# Changing a minibinder against a DeoR family regulator

The target was a DeoR family transcriptional regulator from Bacillaceae, or possibly one domain of it.

Target sequence: MLARERQKQIKELVLSRKTLKISELSKKFKVSDMTIHRDIKAMVESGFVVKTFGGISLANQATNVSNRNECVVCYKSINFRLSCRLILTENRVETTCCMHCSFIRNQMLDHEVLEILCDDFFTSTTISARNAYFVMDTTLDLGCCQPQLLPFNQKEHAKRFVRGFGGTVVTFSEVMEIHWEKSKGCC

Starting binder: GKKYLIDYLDDEDFSYFPIVMLEFLEARDRLEDEEDIERYRAKQREIVNAKSREEIMRILAEMRAMANQ

Predicted starting complex, target first:
């Protein structure tokens, strides 16, 4: 297996499981612990993961090091279940209160955004926003910035939510095509 | 300002909330009788309009009970 393909698979695993041990990865991929350390080095340096005892964790598990627990866009207090994280160039990580603010920040930072991480609303599984489905314009107002975007890993879960509480199911690409002038008064 | 569901719930409460929502909506999707579906819709309107932690937690308990029948 090529190192780049192994590194892609490690990224996918940490997104789904949040925390991984080095020994677990070395067993899975049949490589030494040192090889795994080399594979994850760039992920640690970019802020995608943080080092733990014997492993790595997805950045949303470990590091509220600023201790200002506020959205970078609207400055609301962060609710852990609704928050999203932008993984940026030069080892920067920013946190938003919800997916709406992450889309706004993505537009502001453009090429600096390497990844946007959100949590499935039902299961808490961390997913890349590019692979997520969102429910927009639902009647269940959780207090997110409007329009509220609730992320789901599975399209069927998003559809189930819409059947109950209204709204529409949209993809990341569809949200990126929306003219966001309506969100000028975010929060 | 206006208070929202997130403002009434602590972290532990809010971990519980989506679990109940999934259970309730799964049960709703299996219903065929319009009268039963309307009972579920009425409860959904209740949670949308809830205005206190006490009210939210009561409605969630009722939703879970309905889903487990």

All structures and binding effects described here were computed, not measured.

## 1. E26Y

E26, in the binder's first helix, lay against the target's R160 and formed a salt bridge with it. For binding, E26Y was predicted to be highly detrimental, and the starting design remained the baseline. Tyrosine still touched R160 but could not pair with its charge, which probably contributed. The binder's P18 also lost contact with the target's F121.

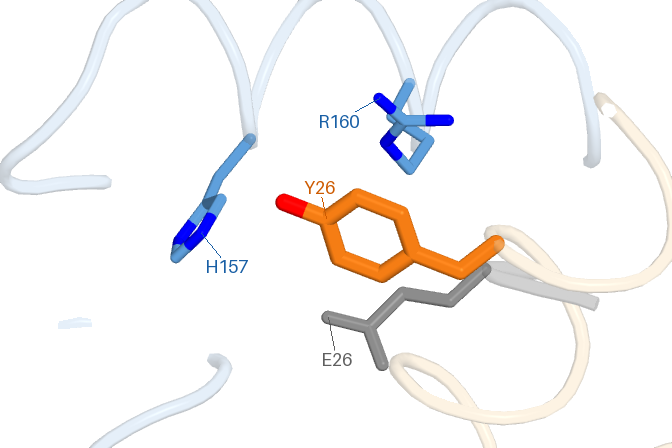
E26Y near target residues H157 and R160, with the old side chain gray, the new one orange and the target's residues blue. The close-ups each come from a single predicted structure, whose polar contacts are dashed; the text goes by what most predictions agree on, which may be fewer bonds.

## 2. L5Y+L25Q

The binder's loop residue L5 touched the target's L140 and L142, while L25, in the first helix, rested against the target's R160, F161 and F165. With both changes applied, predicted binding went down sharply, and the baseline stayed. The variant had no reliable placement on the target. Polar glutamine may have suited the phenylalanines poorly, but the tyrosine could also have been responsible.

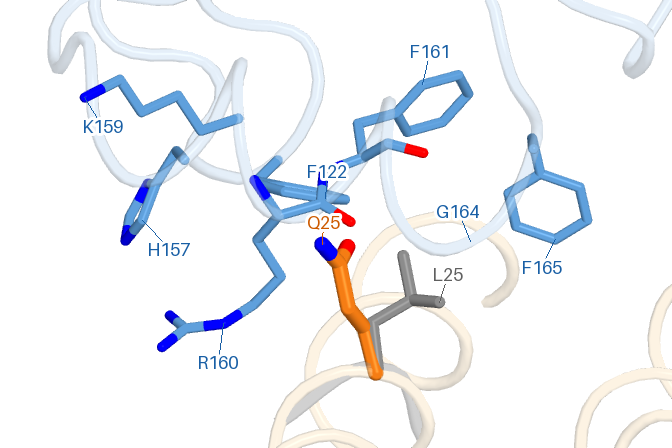
L25Q overlaid on the baseline pose, near target residues R160, F161 and F165.

## 3. S15I

S15, in the binder's first helix, only grazed the target's R81. S15I strengthened predicted binding and became the baseline. Isoleucine settled against the target's F80, where its larger, nonpolar side chain probably covered aromatic surface that serine had left exposed.

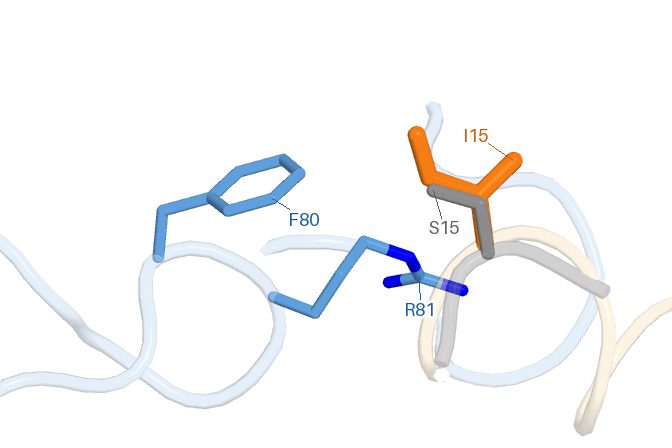
S15I beside target residues F80 and R81.

## 4. I6F

The binder's loop residue I6 touched the target's N79, L82 and L142, and shared a backbone hydrogen bond with L142. With I6F applied, modelled binding was reduced, so the change was dropped. Phenylalanine kept L82 and L142 and reached the target's F121, but lost N79 and the hydrogen bond. The binder's L5 also left the target's L140 and L142, suggesting that the ring had displaced the loop.

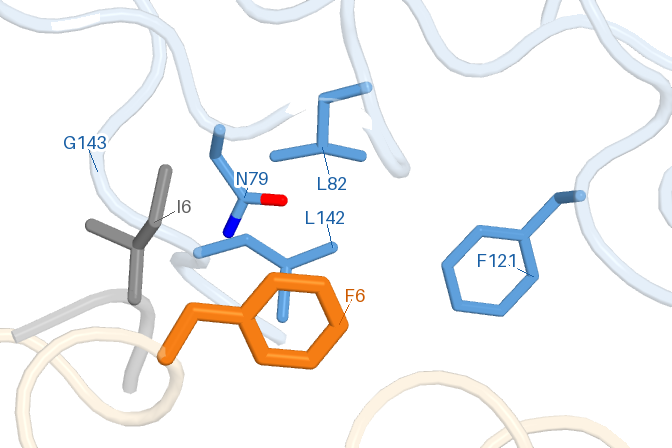
I6F among target residues N79, L82, F121 and L142.

## 5. D29W

D29, in the binder's first helix, touched the target's R160 and formed salt bridges with it and R163. By the model's reckoning, D29W was a far weaker binder than the baseline, which was retained. No dependable bound structure emerged. A bulky, uncharged ring was probably a poor substitute for a carboxylate facing arginines.

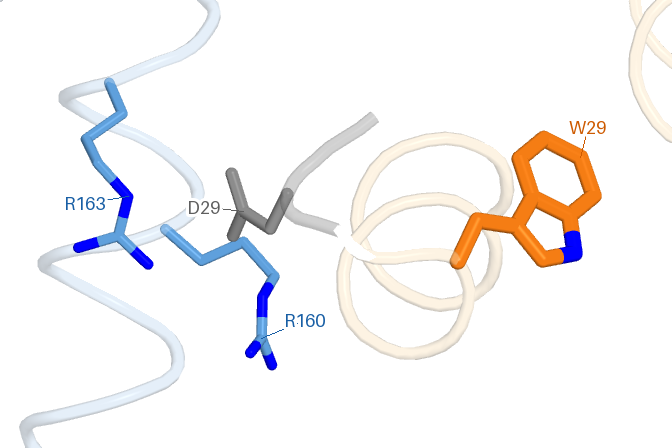
D29W superimposed on the baseline pose, beside target residues R160 and R163.

## 6. D29Y

This variant put tyrosine in place of the same aspartate, the partner of the target's R160 and R163. D29Y was computed to be very detrimental and was discarded. Its position on the target was also uncertain. Tyrosine's hydroxyl can form hydrogen bonds, but that apparently could not replace a negative charge.

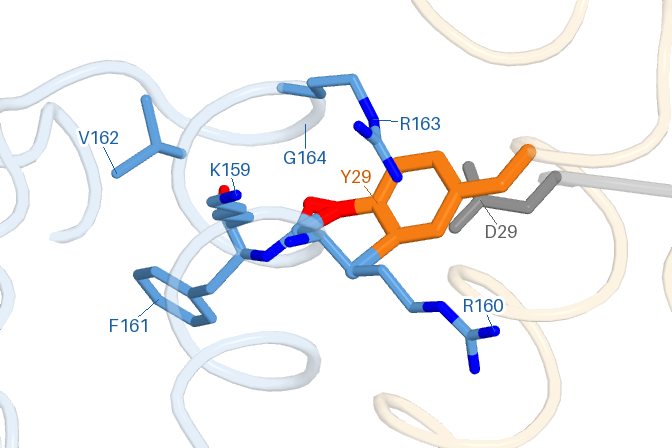
D29Y near target residues R160 and R163.

## 7. I6A+P18W

The binder's I6 held its loop against the target's N79, L82 and L142, and P18, in the first helix, met the target's F121 and F122. With this pair applied, expected binding fell steeply, and the baseline was unchanged. The model found no convincing arrangement for the complex. Alanine may have left a gap, or tryptophan may have crowded the phenylalanines; their effects could not be separated.

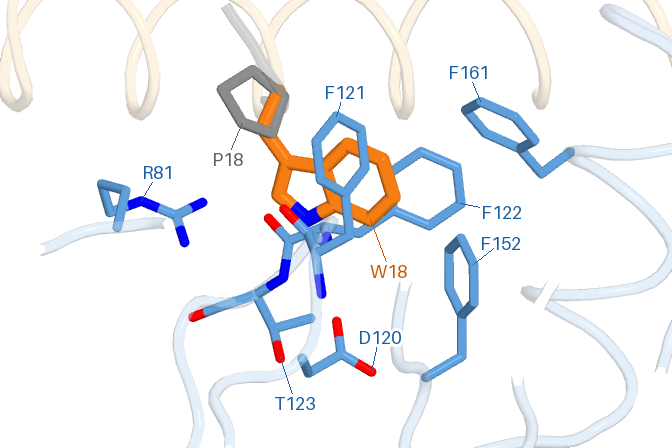
P18W overlaid on the baseline pose, near target residues F121 and F122.

## 8. L22K+D29E+Q44I

In the binder's first helix, L22 touched the target's F122 and H157, and D29 paired with its R160 and R163. Q44, in the second helix, lay against the target's G164 and F165 and hydrogen-bonded to the G164 backbone.

Together these changes greatly weakened predicted binding, and none was kept. With no trustworthy placement, the cause was unclear. Lysine put a charge at a largely nonpolar contact and isoleucine could not make glutamine's hydrogen bond, while glutamate preserved the acidic character.

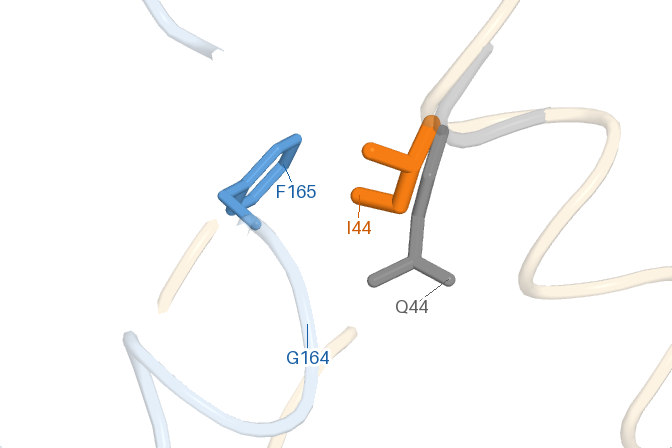
Q44I superimposed on the baseline pose, beside target residues G164 and F165.

## 9. L22K+L31A

The binder's L22 rested against the target's F122 and H157, whereas L31, in a binder loop, made no lasting target contact. With both replaced, computed binding was heavily reduced, and the baseline stood. Again the binder could not be placed reliably. L22K was the likelier cause, having appeared in the previous variant too, although L31A could have disturbed the binder's own fold.

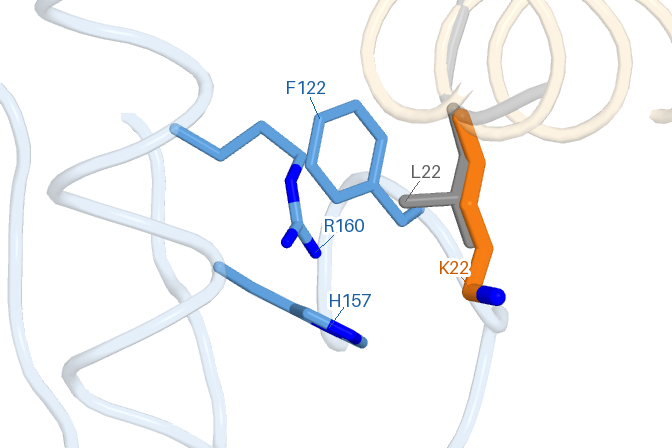
L22K overlaid on the baseline pose, near target residues F122, H157 and R160.

## 10. M21L+D29E

M21, in the binder's first helix, touched the target's F165, and D29 formed salt bridges with the target's R160 and R163. The model judged this variant a stronger binder, and it became the baseline.

L21 reached the target's F121 as well as F165. E29 kept the salt bridge to R163 and still touched R160, though without bridging to it. Leucine's fit against the aromatic rings was a plausible source of the gain, but neither change was tested alone.

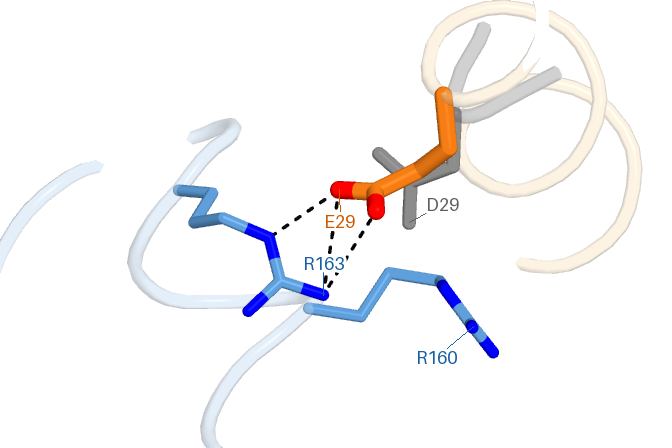
D29E beside target residues R160 and R163.

## 11. I47L

I47, in the binder's second helix, sat against the target's F165. For binding, I47L was predicted to be detrimental, so isoleucine stayed. Leucine only brushed the target's L140 and F165, and the binder's V48 lost contact with L140. Since these side chains have the same size and similar chemistry, the position of the branch probably mattered.

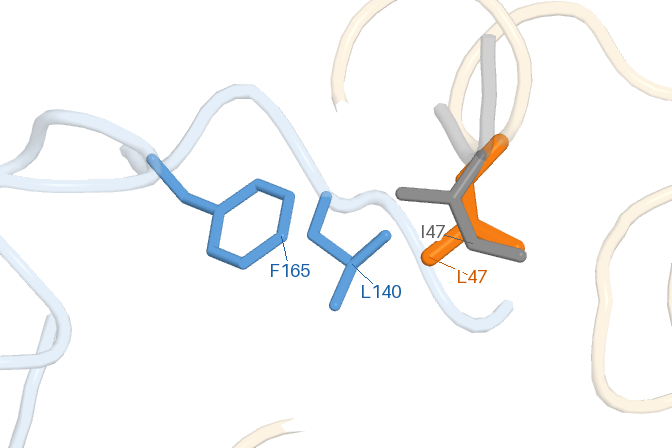
I47L near target residues L140 and F165.

## 12. D11N+F14Q+E29D

All three changes fell in the binder's first helix. D11 scarcely reached the target's F80. F14 touched the target's R81 and L82, with a backbone hydrogen bond to R81, and E29 touched the target's R160 and paired with its R163. With these changes applied, predicted binding went up, making this the baseline.

N11 and Q14 both met F80, the binder's I15 regained its contact there, and Q14 hydrogen-bonded to the target's N79. The restored D29 bridged to both arginines. These gains apparently outweighed the loss of F14's contacts, of the binder's L5 against the target's L140 and L142, and of the binder's I6 against N79. No single change could be credited.

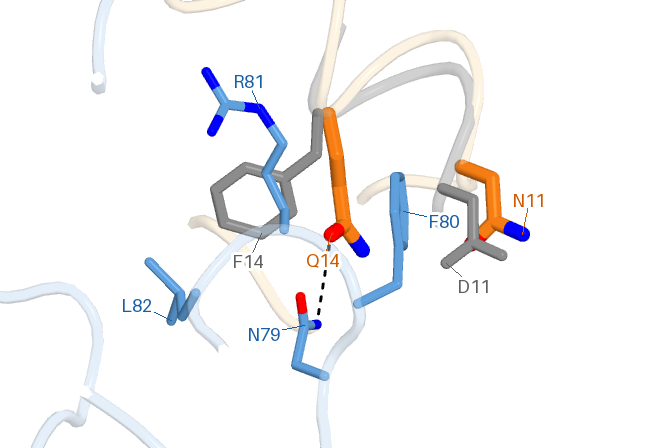
F14Q and D11N near target residues N79, F80, R81 and L82.

## 13. I19A

I19, in the binder's first helix, made only glancing contact with the target's F122. I19A left predicted binding about as it was and was not adopted. Alanine grazed F122 too, suggesting that this position contributed little to the interface.

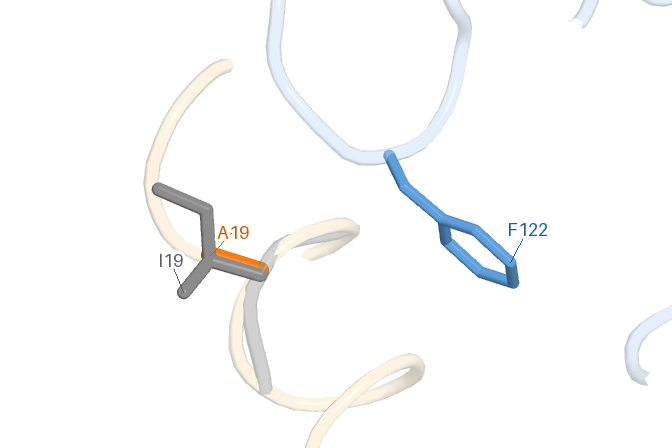
I19A beside the target's F122, with the baseline binder overlaid on the variant's pose.

## 14. Q44W

The binder's Q44 touched the target's G164 and F165 and hydrogen-bonded to the G164 backbone. With Q44W applied, modelled binding was greatly reduced, and glutamine was kept. Tryptophan still touched both residues but lacked the hydrogen bond. A large ring seemingly could not compensate for that specific polar interaction.

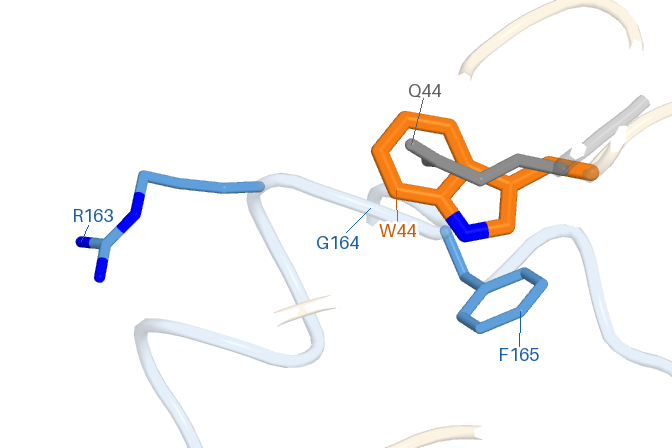
Q44W beside target residues R163, G164 and F165.

## 15. Y4A+D29Y

The binder's loop residue Y4 lay along the target's D141, L142 and G143, while D29 paired with the target's R160 and R163. In the model, this variant bound far more weakly than the baseline and was set aside.

A4 kept D141 and L142 but lost G143. Y29 touched R163 without any salt bridge, and the binder's L25 came away from R160. D29Y alone had been very costly on an earlier baseline, so it could explain the drop, leaving the effect of Y4A uncertain.

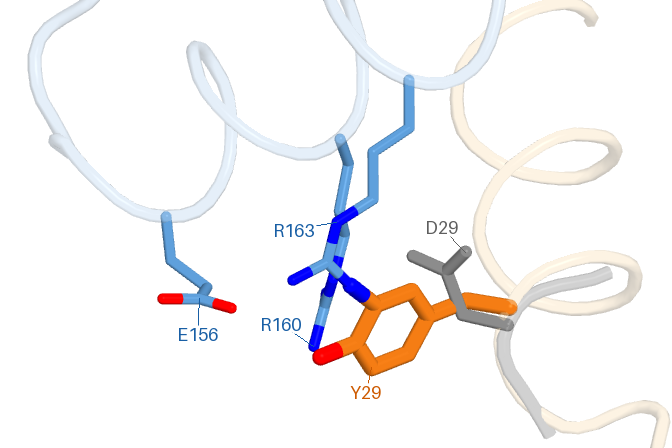
D29Y near target residues E156, R160 and R163.

## 16. F17L+Q44F+I47L

F17, in the binder's first helix, lightly brushed the target's F121, L140 and L142. In the second helix, Q44 touched the target's G164 and F165 and hydrogen-bonded to G164, while I47 touched F165. The combination was predicted to be strongly detrimental and was not carried forward.

Neither L17 nor L47 held a stable target contact, and F44 touched G164 and F165 without the hydrogen bond. The binder's V48 lost F165, although its L25 gained the target's F122. The loosening around F165 was consistent with Q44W and I47L, but each change's share remained unknown.

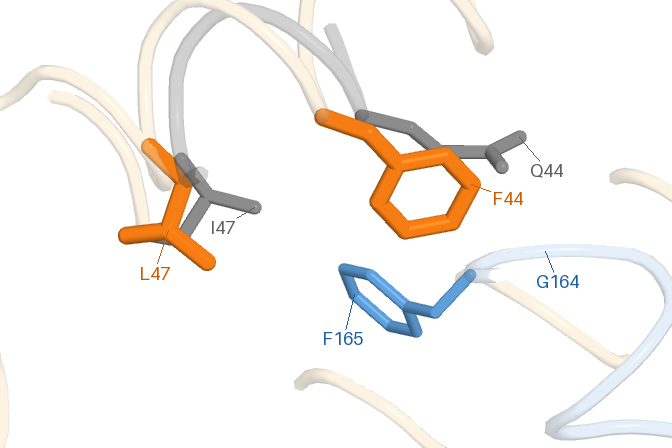
Q44F and I47L beside target residues G164 and F165.

## The final design and what the target favored

The best design was variant 12, which differed from the start by D11N+F14Q+S15I+M21L. It was predicted to bind far better than the starting design, and its interface was modelled with confidence.

Final binder: GKKYLIDYLDNEDQIYFPIVLLEFLEARDRLEDEEDIERYRAKQREIVNAKSREEIMRILAEMRAMANQ

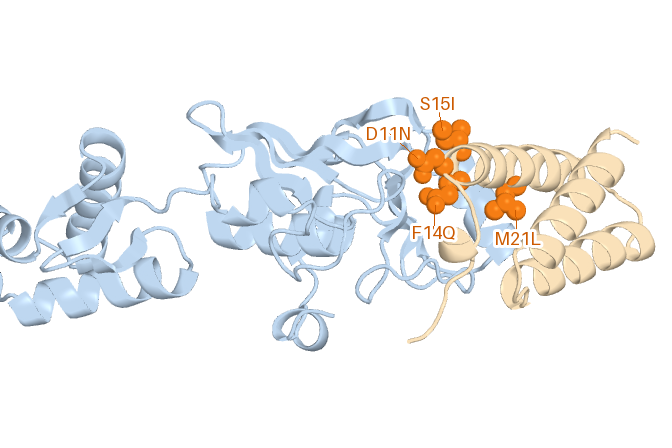
The final complex, with the target pale blue, the binder pale orange and side chains that differ from the start as orange spheres.

The predictions favored a nonpolar center, with the binder's P18, L21, L22 and L25 covering the target's F121, F122 and F165, and the binder's I47 and V48 also meeting F165. At the target's F80, they favored isoleucine at binder position 15, joined by N11 and Q14, the latter hydrogen-bonding to the target's N79. The binder's Y4 and I6 supplied the loop contacts, while its position 19 tolerated alanine.

The target's R160 and R163 called for an acid at binder position 29, where aspartate paired with both. Glutamate was preferred to tyrosine at position 26, although it had no salt bridge in the final model. Position 44 favored glutamine, which could hydrogen-bond to the target's G164 backbone.

The predictions argued against aromatic replacements at binder positions 6, 26, 29 and 44, and against leucine at 47. Lysine at 22, glutamine at 25 and tryptophan at 18 also looked best avoided, though they were tested only alongside other changes.